# Mutating a nanobody against a bacterial HEPN AbiU2-like domain-containing protein

Target sequence: MTTTPNPAPLSSTLGITMTSSKLLEDFKYLRGHCIDLVHAYFTYTRLFNDKNRDLLTKVAPTFFSDIADIMLRDWLLQVCKLMDPPSTTRKGVTIENITIKLINEQLTDNKLLSLEIEDLANKLLIYGEKIKPARDKRLAHFDRDHQVNGLVLGATTESELDQFLVNLQKYCDEVGIAIGLGPLDFGRGGCKGDVLDFLKYLRKMQNA

Starting nanobody: EVQLVESGGGLVQAGGSLRLSCVASGIDVSKAYLAWYRQPPGNERDWVATIFKDLIRYADSVKGRFTVSRDNAKNTLYLQMNSLEPEDTATYYCWDQRRAIWGQGTLVTVSS

This is the structural model for those sequences.
């Protein structure tokens, strides 16, 4: 009996279980990243808004301007990374990227990709294409030849971003249901040590 | 200035129903990212339900018993609670995710 160069086949029952294990772990990682993205976005908007502008400008205008730029640039980069190919090859080295496309490939391999999941993934990818110019412009900020105007206003509308947040939650819920993890809410109420706690202390010190 | 004001809490027997209201001012409920949370006595706040555009979601513990909805003309968020259990006893809070604003809460007590 010779073994093939390919991996030996597993029993149909056992093979399905092993394939599902990789999909489960990769999806948990992706969903955790999506949660962090949604959290980071709301941290940004809760901090950098008209209500807080006078406070932040009075306390540390340069610091908060720098933080706002860093947070926005990182957020744009991280959203685009969700849309990357399942792998990237550089200098002959191929690295797997845990992205929407990788998850959809694994769902297909496990016969779990539905039309709903595919439609939601396509909507997310379309949003990713819309923000790529803003991501590229922000990364080129070290190039003094580039002018950055209205990046927050020019990247997408608030309505488009709101729909991205809806579709991201729905995608992760439908995948979670399909693979047996179930849905998981991205919204978080206030928690200890969040930006709301920071703002409370900052206001207290200014009024004292 | 954004304010959220809950009402409709009270004492109800197990198996009963109650509808909570959250009247909003300073935001448009039809576009807002809104949620219901509850805080059982001596415990932390737990997520109950979310409504945001066409996204409507429920915690597993309330699925099939609770319904979140809005009335845009009254700028009001609702939580319809049916088949209430003693474990549903809590102060119920309305939450605006975008602005990180809580209402004052309304107490629901479910007696056996």
């Amino acid at each position: 009996m010779t073994t093939t160069p390919n991996p030996a086949p597993l029993s149909s029952t056992l093979g399905i279980t092993m394939t599902s294990s990789k999909l489960l772990e990769d999806f948990k990682y992706l969903r955790g990243h999506c949660i962090d993205l949604v959290h980071a976005y709301f941290t940004y908007t809760r901090l950098f808004n008209d209500k807080n502008r006078d406070l932040l400008t009075k306390v540390a205008p340069t610091f908060f301007s720098d933080i706002a730029d860093i947070m926005l640039r990182d957020w744009l980069l991280q959203v685009c990374k969700l849309m990357d190919p399942p792998s990237t090859t550089r200098k002959g080295v191929t690295i797997e990227n845990i992205t929407i496309k990788l998850i959809n490939e694994q769902l297909t391999d496990n016969k779990l990709l539905s039309l709903e999941i595919e439609d939601l993934a396509n909507k997310l990818l379309i949003y990713g294409e819309k923000i790529k110019p803003a991501r590229d412009k922000r990364l080129a900020h070290f190039d003094r030849d580039h002018q950055v105007n209205g990046l927050v206003l020019g990247a997408t509308t608030e309505s488009e971003l709101d729909q991205f947040l809806v579709n991201l939650q729905k995608y992760c819920d439908e995948v979670g249901i399909a693979i047996g993890l179930g849905p998981l809410d991205f919204g978080r109420g206030g928690c200890k040590g969040d930006v709301l706690d920071f703002l409370k202390y900052l206001r207290k010190m200014q009024n004292a | 200035e954004v304010q959220l004001v809950e009402s409709g809490g009270g004492l109800v027997q197990a198996g009963g129903s109650l509808r909570l209201s959250c009247v909003a001012s300073g935001i448009d409920v039809s576009k807002a990212y809104l949620a219901w949370y509850r805080q059982p006595p001596g415990n932390e706040r737990d997520w109950v339900a979310t409504i945001f555009k066409d996204l409507i979601r429920y915690a597993d513990s309330v699925k099939g018993r609770f319904t979140v909805s809005r009335d845009n003309a009254k700028n009001t968020l609702y939580l319809q609670m049916n088949s209430l259990e003693p474990e549903d006893t809590a102060t119920y809070y309305c939450w605006d995710q975008r602005r990180a604003i809580w209402g004052q809460g309304t107490l629901v007590t479910v007696s056996s």

The target site spans a helical stretch bearing V38, Y41, F42 and R46, another running from D162 to D173, a loop including D185 to G189, and nearby L196. Numbering is sequential along each chain, with no antibody scheme.

All structures and changes in binding here are computed predictions, not laboratory measurements. Each variant is compared with the baseline, the best design so far.

## Variant 1: D54E

Problem: What does a longer acidic side chain do in CDR2?

Solution: D54E is computed to be unfavorable. D54 forms a salt bridge with target K170, whereas glutamate hydrogen-bonds to target Q163 and rests against V166. Binder R98 also loses its bridge to target E158. The new contacts apparently cannot replace the charge pairs.

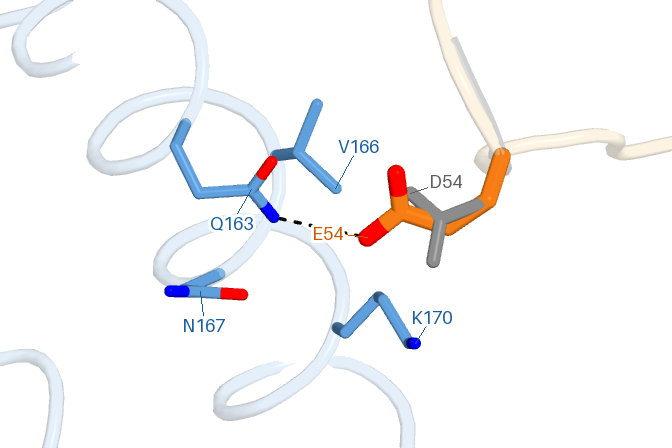
D54E near target Q163, V166 and K170, with the old side chain gray, the new one orange and target residues blue. Only one of the repeated predictions is pictured each time, with dashes for its possible hydrogen bonds; some don't hold up in repeat predictions, and the text doesn't count them.

## Variant 2: W95E

Problem: What happens when a CDR3 tryptophan becomes glutamate?

Solution: W95E is computed to be strongly unfavorable. W95 lies against target G189, and the variant has no reliable predicted pose. A broad ring probably suits this glycine-rich loop better than a charge that needs water.

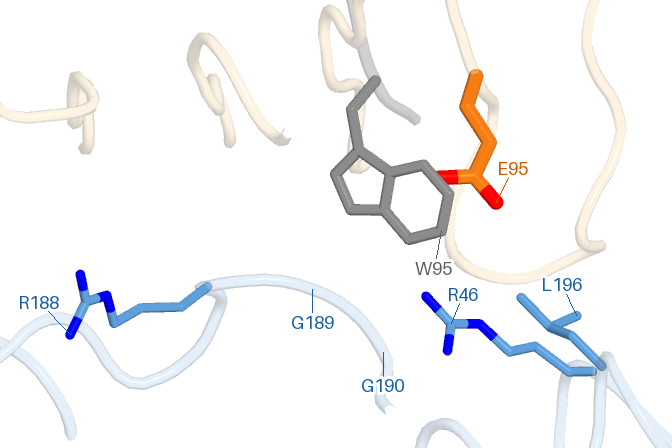
W95E beside target R188, G189 and L196.

## Variant 3: R57W

Problem: How does tryptophan fare in place of this CDR2 arginine?

Solution: R57W is computed to be unfavorable. Both side chains touch target Q169 and D185, but salt bridges to D173 and D185 give way to a hydrogen bond with D173. Binder K53 and R98 also lose polar contacts, and gains at W47 and Q97 seem not to compensate.

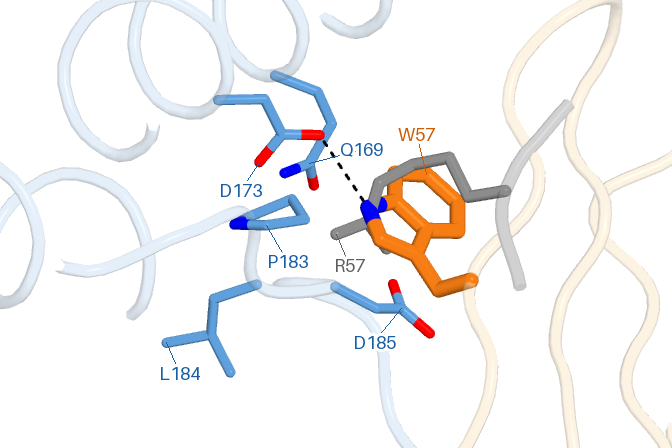
R57W with target Q169, D173 and D185.

## Variant 4: L55S

Problem: What follows from putting a small polar residue at this CDR2 position?

Solution: The mutation is computed to be strongly unfavorable. L55 nestles against target V166, Q169 and K170, and with serine the nanobody cannot be placed confidently. Leucine likely covers a nonpolar patch formed by the valine and its neighbors' carbon chains.

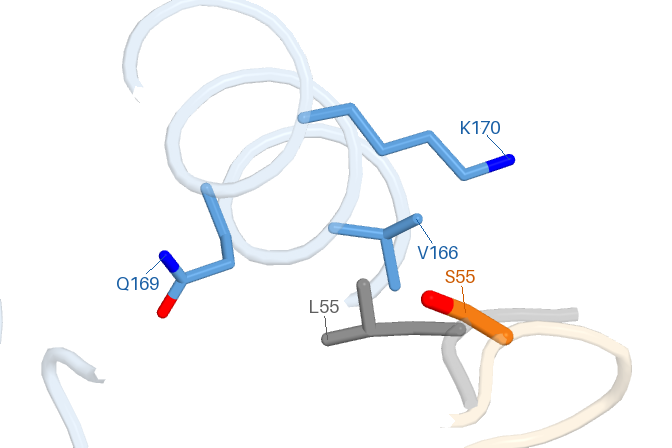
L55S laid onto the baseline pose, near target V166, Q169 and K170.

## Variant 5: R57Y

Problem: How does tyrosine compare with arginine in CDR2?

Solution: R57Y is computed to be favorable and joins the baseline. Tyrosine gives up the salt bridges, keeps contact with target Q169 and D185, and hydrogen-bonds to D173. Unlike tryptophan, it also packs against D173, so fit may matter more than charge pairing. Elsewhere, binder W47 moves from target D185 to R188, and binder W95 from target G189 to L196.

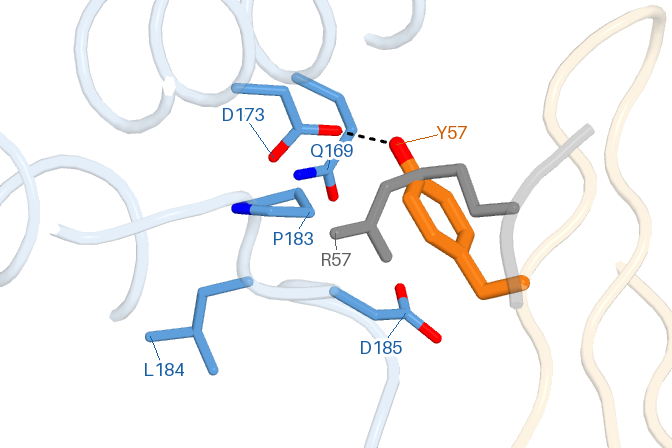
R57Y with target Q169, D173 and D185.

## Variant 6: A32G and Y33W

Problem: What comes of pairing glycine with a larger ring in CDR1?

Solution: The pair is computed to be favorable, and both mutations are carried forward. Y33 touches target F42 and G187, while W33 reaches V38, Y41, F42 and L165, plausibly burying more hydrophobic surface across the two helical stretches. Position 32 makes no steady contact either way, but glycine could alter the loop, so neither mutation earns sole credit.

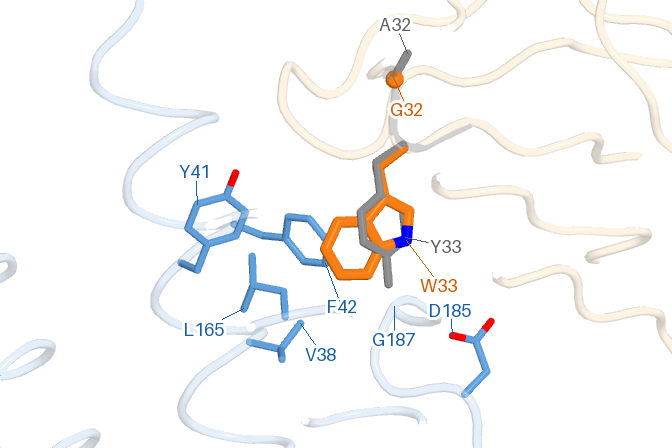
A32G and Y33W near target V38, Y41, F42 and L165.

## Variant 7: A100R

Problem: What does a long, positive side chain do here in CDR3?

Solution: A100R is computed to be strongly unfavorable. A100 sits against target R46 and L196, and no dependable pose emerges with arginine. Crowding and repulsion from R46 are both plausible causes.

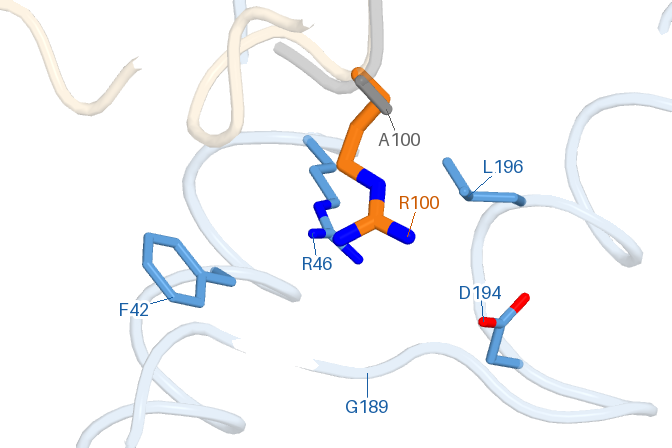
A100R laid onto the baseline pose, near target R46 and L196.

## Variant 8: R98S

Problem: How does exchanging a CDR3 arginine for serine turn out?

Solution: The exchange is computed to be strongly unfavorable. R98 forms a salt bridge with target D162 and both packs against and hydrogen-bonds to Y41, while its backbone bonds to T45 and R46. Serine probably lacks the reach to link these helices, and the pose becomes uncertain.

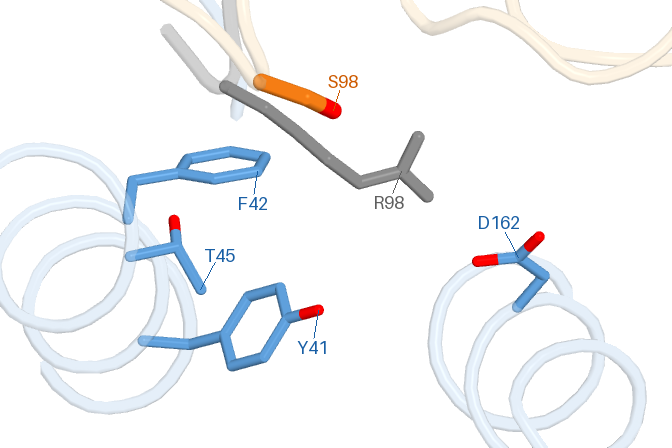
R98S with target Y41, T45 and D162.

## Variant 9: D54W and A100Y

Problem: What if CDR2 and CDR3 each gain an aromatic ring?

Solution: Together they are computed to be strongly unfavorable, with no trustworthy pose. Tryptophan cannot reproduce the D54 salt bridge to target K170, and tyrosine may overfill alanine's place beside target R46 and L196. Either could be responsible.

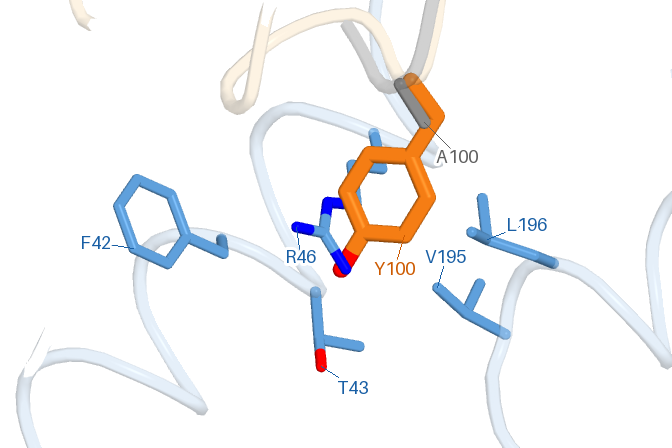
A100Y laid onto the baseline pose, near target F42, R46 and L196.

## Variant 10: K31H and W33V

Problem: How do histidine and valine fare in CDR1?

Solution: This combination is computed to be strongly unfavorable, leaving the placement unresolved. K31 only grazes target D162, whereas W33 covers target V38, Y41, F42 and L165. Losing the large ring is the likelier cause, though it is not tested alone.

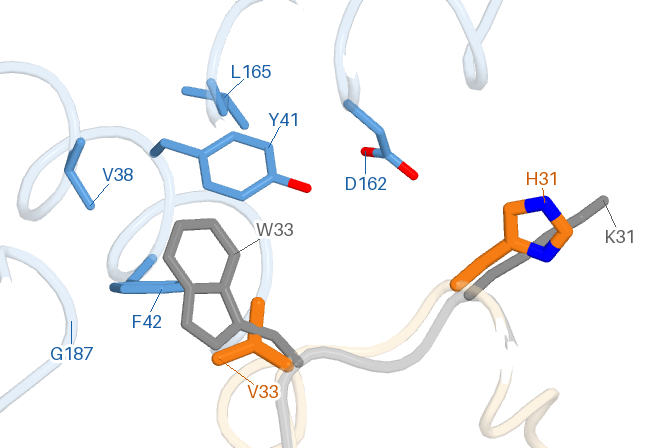
K31H and W33V laid onto the baseline pose, near target Y41, F42, D162 and L165.

## Variant 11: F52V and L55Y

Problem: What if CDR2 loses one ring and gains another?

Solution: The trade is computed to be strongly unfavorable. F52 touches target D162 and V166, but valine keeps only V166. Of leucine's partners, Y55 retains only target K170. The pose shifts and binder W33 leaves target V38 and Y41, suggesting that CDR2 packing helps position CDR1.

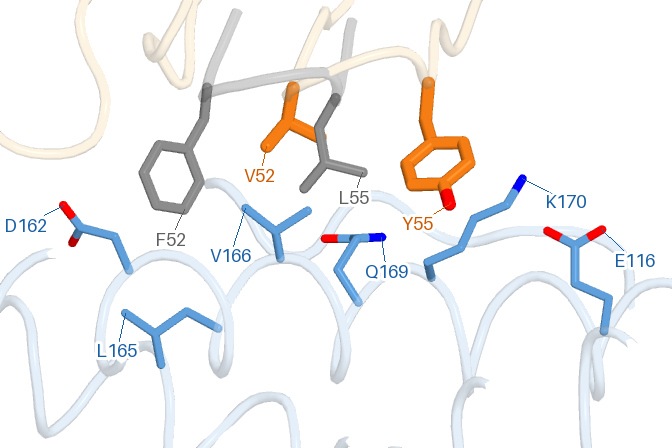
F52V and L55Y with target D162, V166 and K170.

## Variant 12: L55N and I101V

Problem: What results from an amide in CDR2 and a shorter branched residue in CDR3?

Solution: The result is computed to be strongly unfavorable. N55 hydrogen-bonds to target D173 but abandons leucine's packing against V166, Q169 and K170. I101 merely brushes target K51 and valine makes no steady contact. Given L55S, the lost leucine is the main suspect.

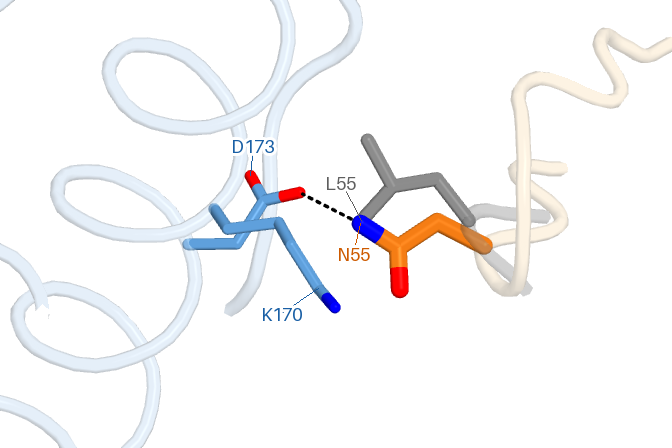
L55N near target K170 and D173, with the old binder laid onto the new pose.

## Variant 13: Y57D

Problem: How does an acid compare with the CDR2 tyrosine?

Solution: Y57D is computed to be strongly unfavorable. In the current baseline, Y57 hydrogen-bonds to target Q169 and D173 and lies against both and D185. Aspartate instead touches target P183 and brings a negative charge close to D173, probably adding repulsion to the lost packing.

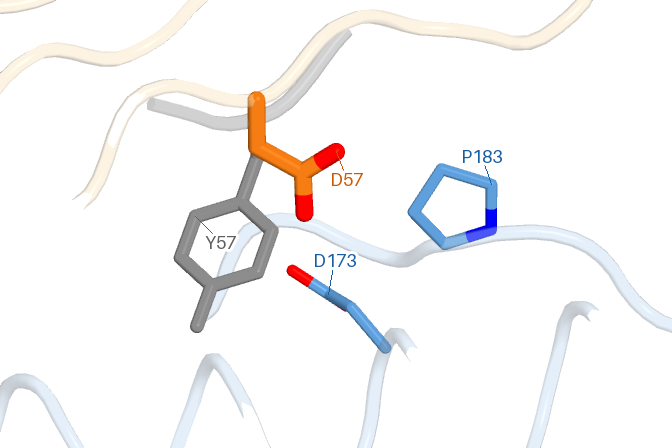
Y57D near target D173 and P183, with the old binder laid onto the new pose.

## Variant 14: D54N and Q97H

Problem: What happens with a neutral amide in CDR2 and histidine in CDR3?

Solution: The two are computed to be strongly unfavorable together. N54 loses the salt bridge to target K170 and finds no steady partner. H97 preserves glutamine's contacts with target F42, R46 and G187 and adds a hydrogen bond to R46. That points toward the missing charge, without clearing histidine.

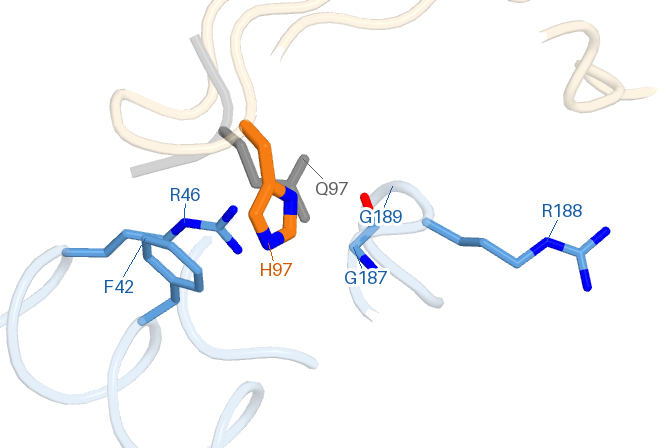
Q97H with target F42, R46 and G187.

## Variant 15: L55S

Problem: How does this CDR2 serine fare now that the baseline carries G32, W33 and Y57?

Solution: Again, L55S is computed to be strongly unfavorable. Packing against target V166, Q169 and K170 gives way to a glancing contact with D173. The pose shifts, and binder W33, F52 and K53 each lose a contact, suggesting that leucine anchors more than its own patch.

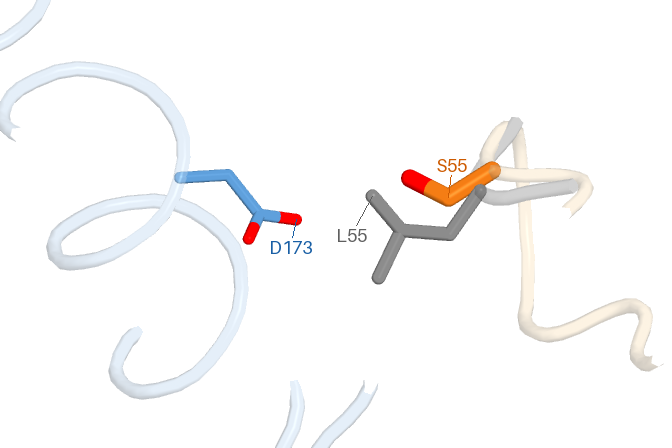
L55S near target D173, with the old binder laid onto the new pose.

## Variant 16: L55D

Problem: What does a negative charge do at the same position?

Solution: L55D is computed to be strongly unfavorable. Aspartate forms a salt bridge with target K170 but loses V166 and Q169. The nanobody shifts, and its W33 leaves target V38 and Y41. A charge pair appears to be a poor substitute for leucine's nonpolar fit.

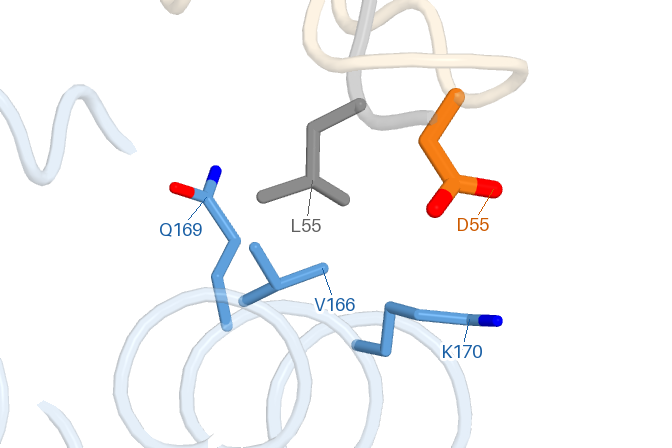
L55D with target V166, Q169 and K170.

## Variant 17: Y57H and A100P

Problem: What comes of a smaller ring in CDR2 and proline in CDR3?

Solution: This variant is computed to be unfavorable. H57 hydrogen-bonds to target D173 and D185 but lacks tyrosine's bond to Q169 and its packing against D173. P100 keeps alanine's contacts with target R46 and L196, while binder W33 loses target Y41. The contacts do not settle which mutation is responsible.

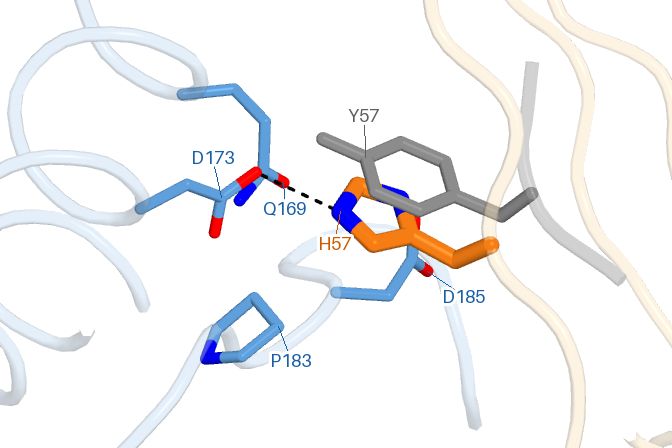
Y57H with target Q169, D173 and D185.

## Variant 18: W33V and R98N

Problem: What if CDR1 and CDR3 each take a smaller side chain?

Solution: The change is computed to be strongly unfavorable, and no credible pose results. W33 and R98 both meet target Y41, with W33 also covering V38, F42 and L165 and R98 pairing with D162. The shorter replacements probably cannot span these surfaces, consistent with R98S.

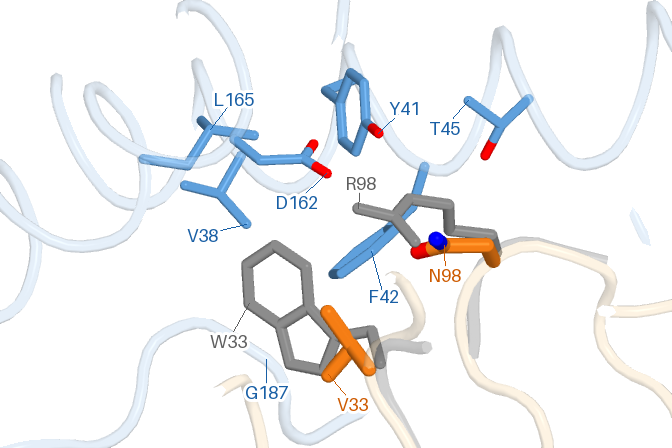
W33V and R98N laid onto the baseline pose, near target Y41, F42, D162 and L165.

## The final design and what the target wants

The best design is variant 6, which carries A32G, Y33W and R57Y and is computed to be far more favorable than the start, with a confidently predicted interface.

Final sequence: EVQLVESGGGLVQAGGSLRLSCVASGIDVSKGWLAWYRQPPGNERDWVATIFKDLIYYADSVKGRFTVSRDNAKNTLYLQMNSLEPEDTATYYCWDQRRAIWGQGTLVTVSS

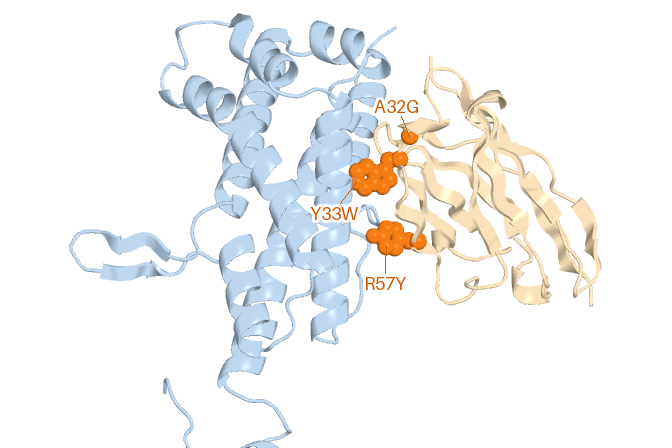
The final complex, with the target pale blue, the binder pale orange and side chains that differ from the start as orange spheres.

The predictions favor a binder that packs against both helical stretches. That means tryptophan at 33, tested alongside G32, against target V38, Y41, F42 and L165, and leucine at 55 against target V166, Q169 and K170. At 57 they prefer tyrosine, which both packs and hydrogen-bonds at target Q169 and D173.

They also favor keeping the salt bridges from binder D54 to target K170 and from binder R98 to target D162, along with binder W95 and a small residue at 100 beside target L196.

The predictions argue against small polar or acidic residues at 55, acids at 57 or 95, a short side chain at 98, and arginine or probably other bulky residues at 100. In these models, a new hydrogen bond or salt bridge at 55 does not repay lost hydrophobic packing.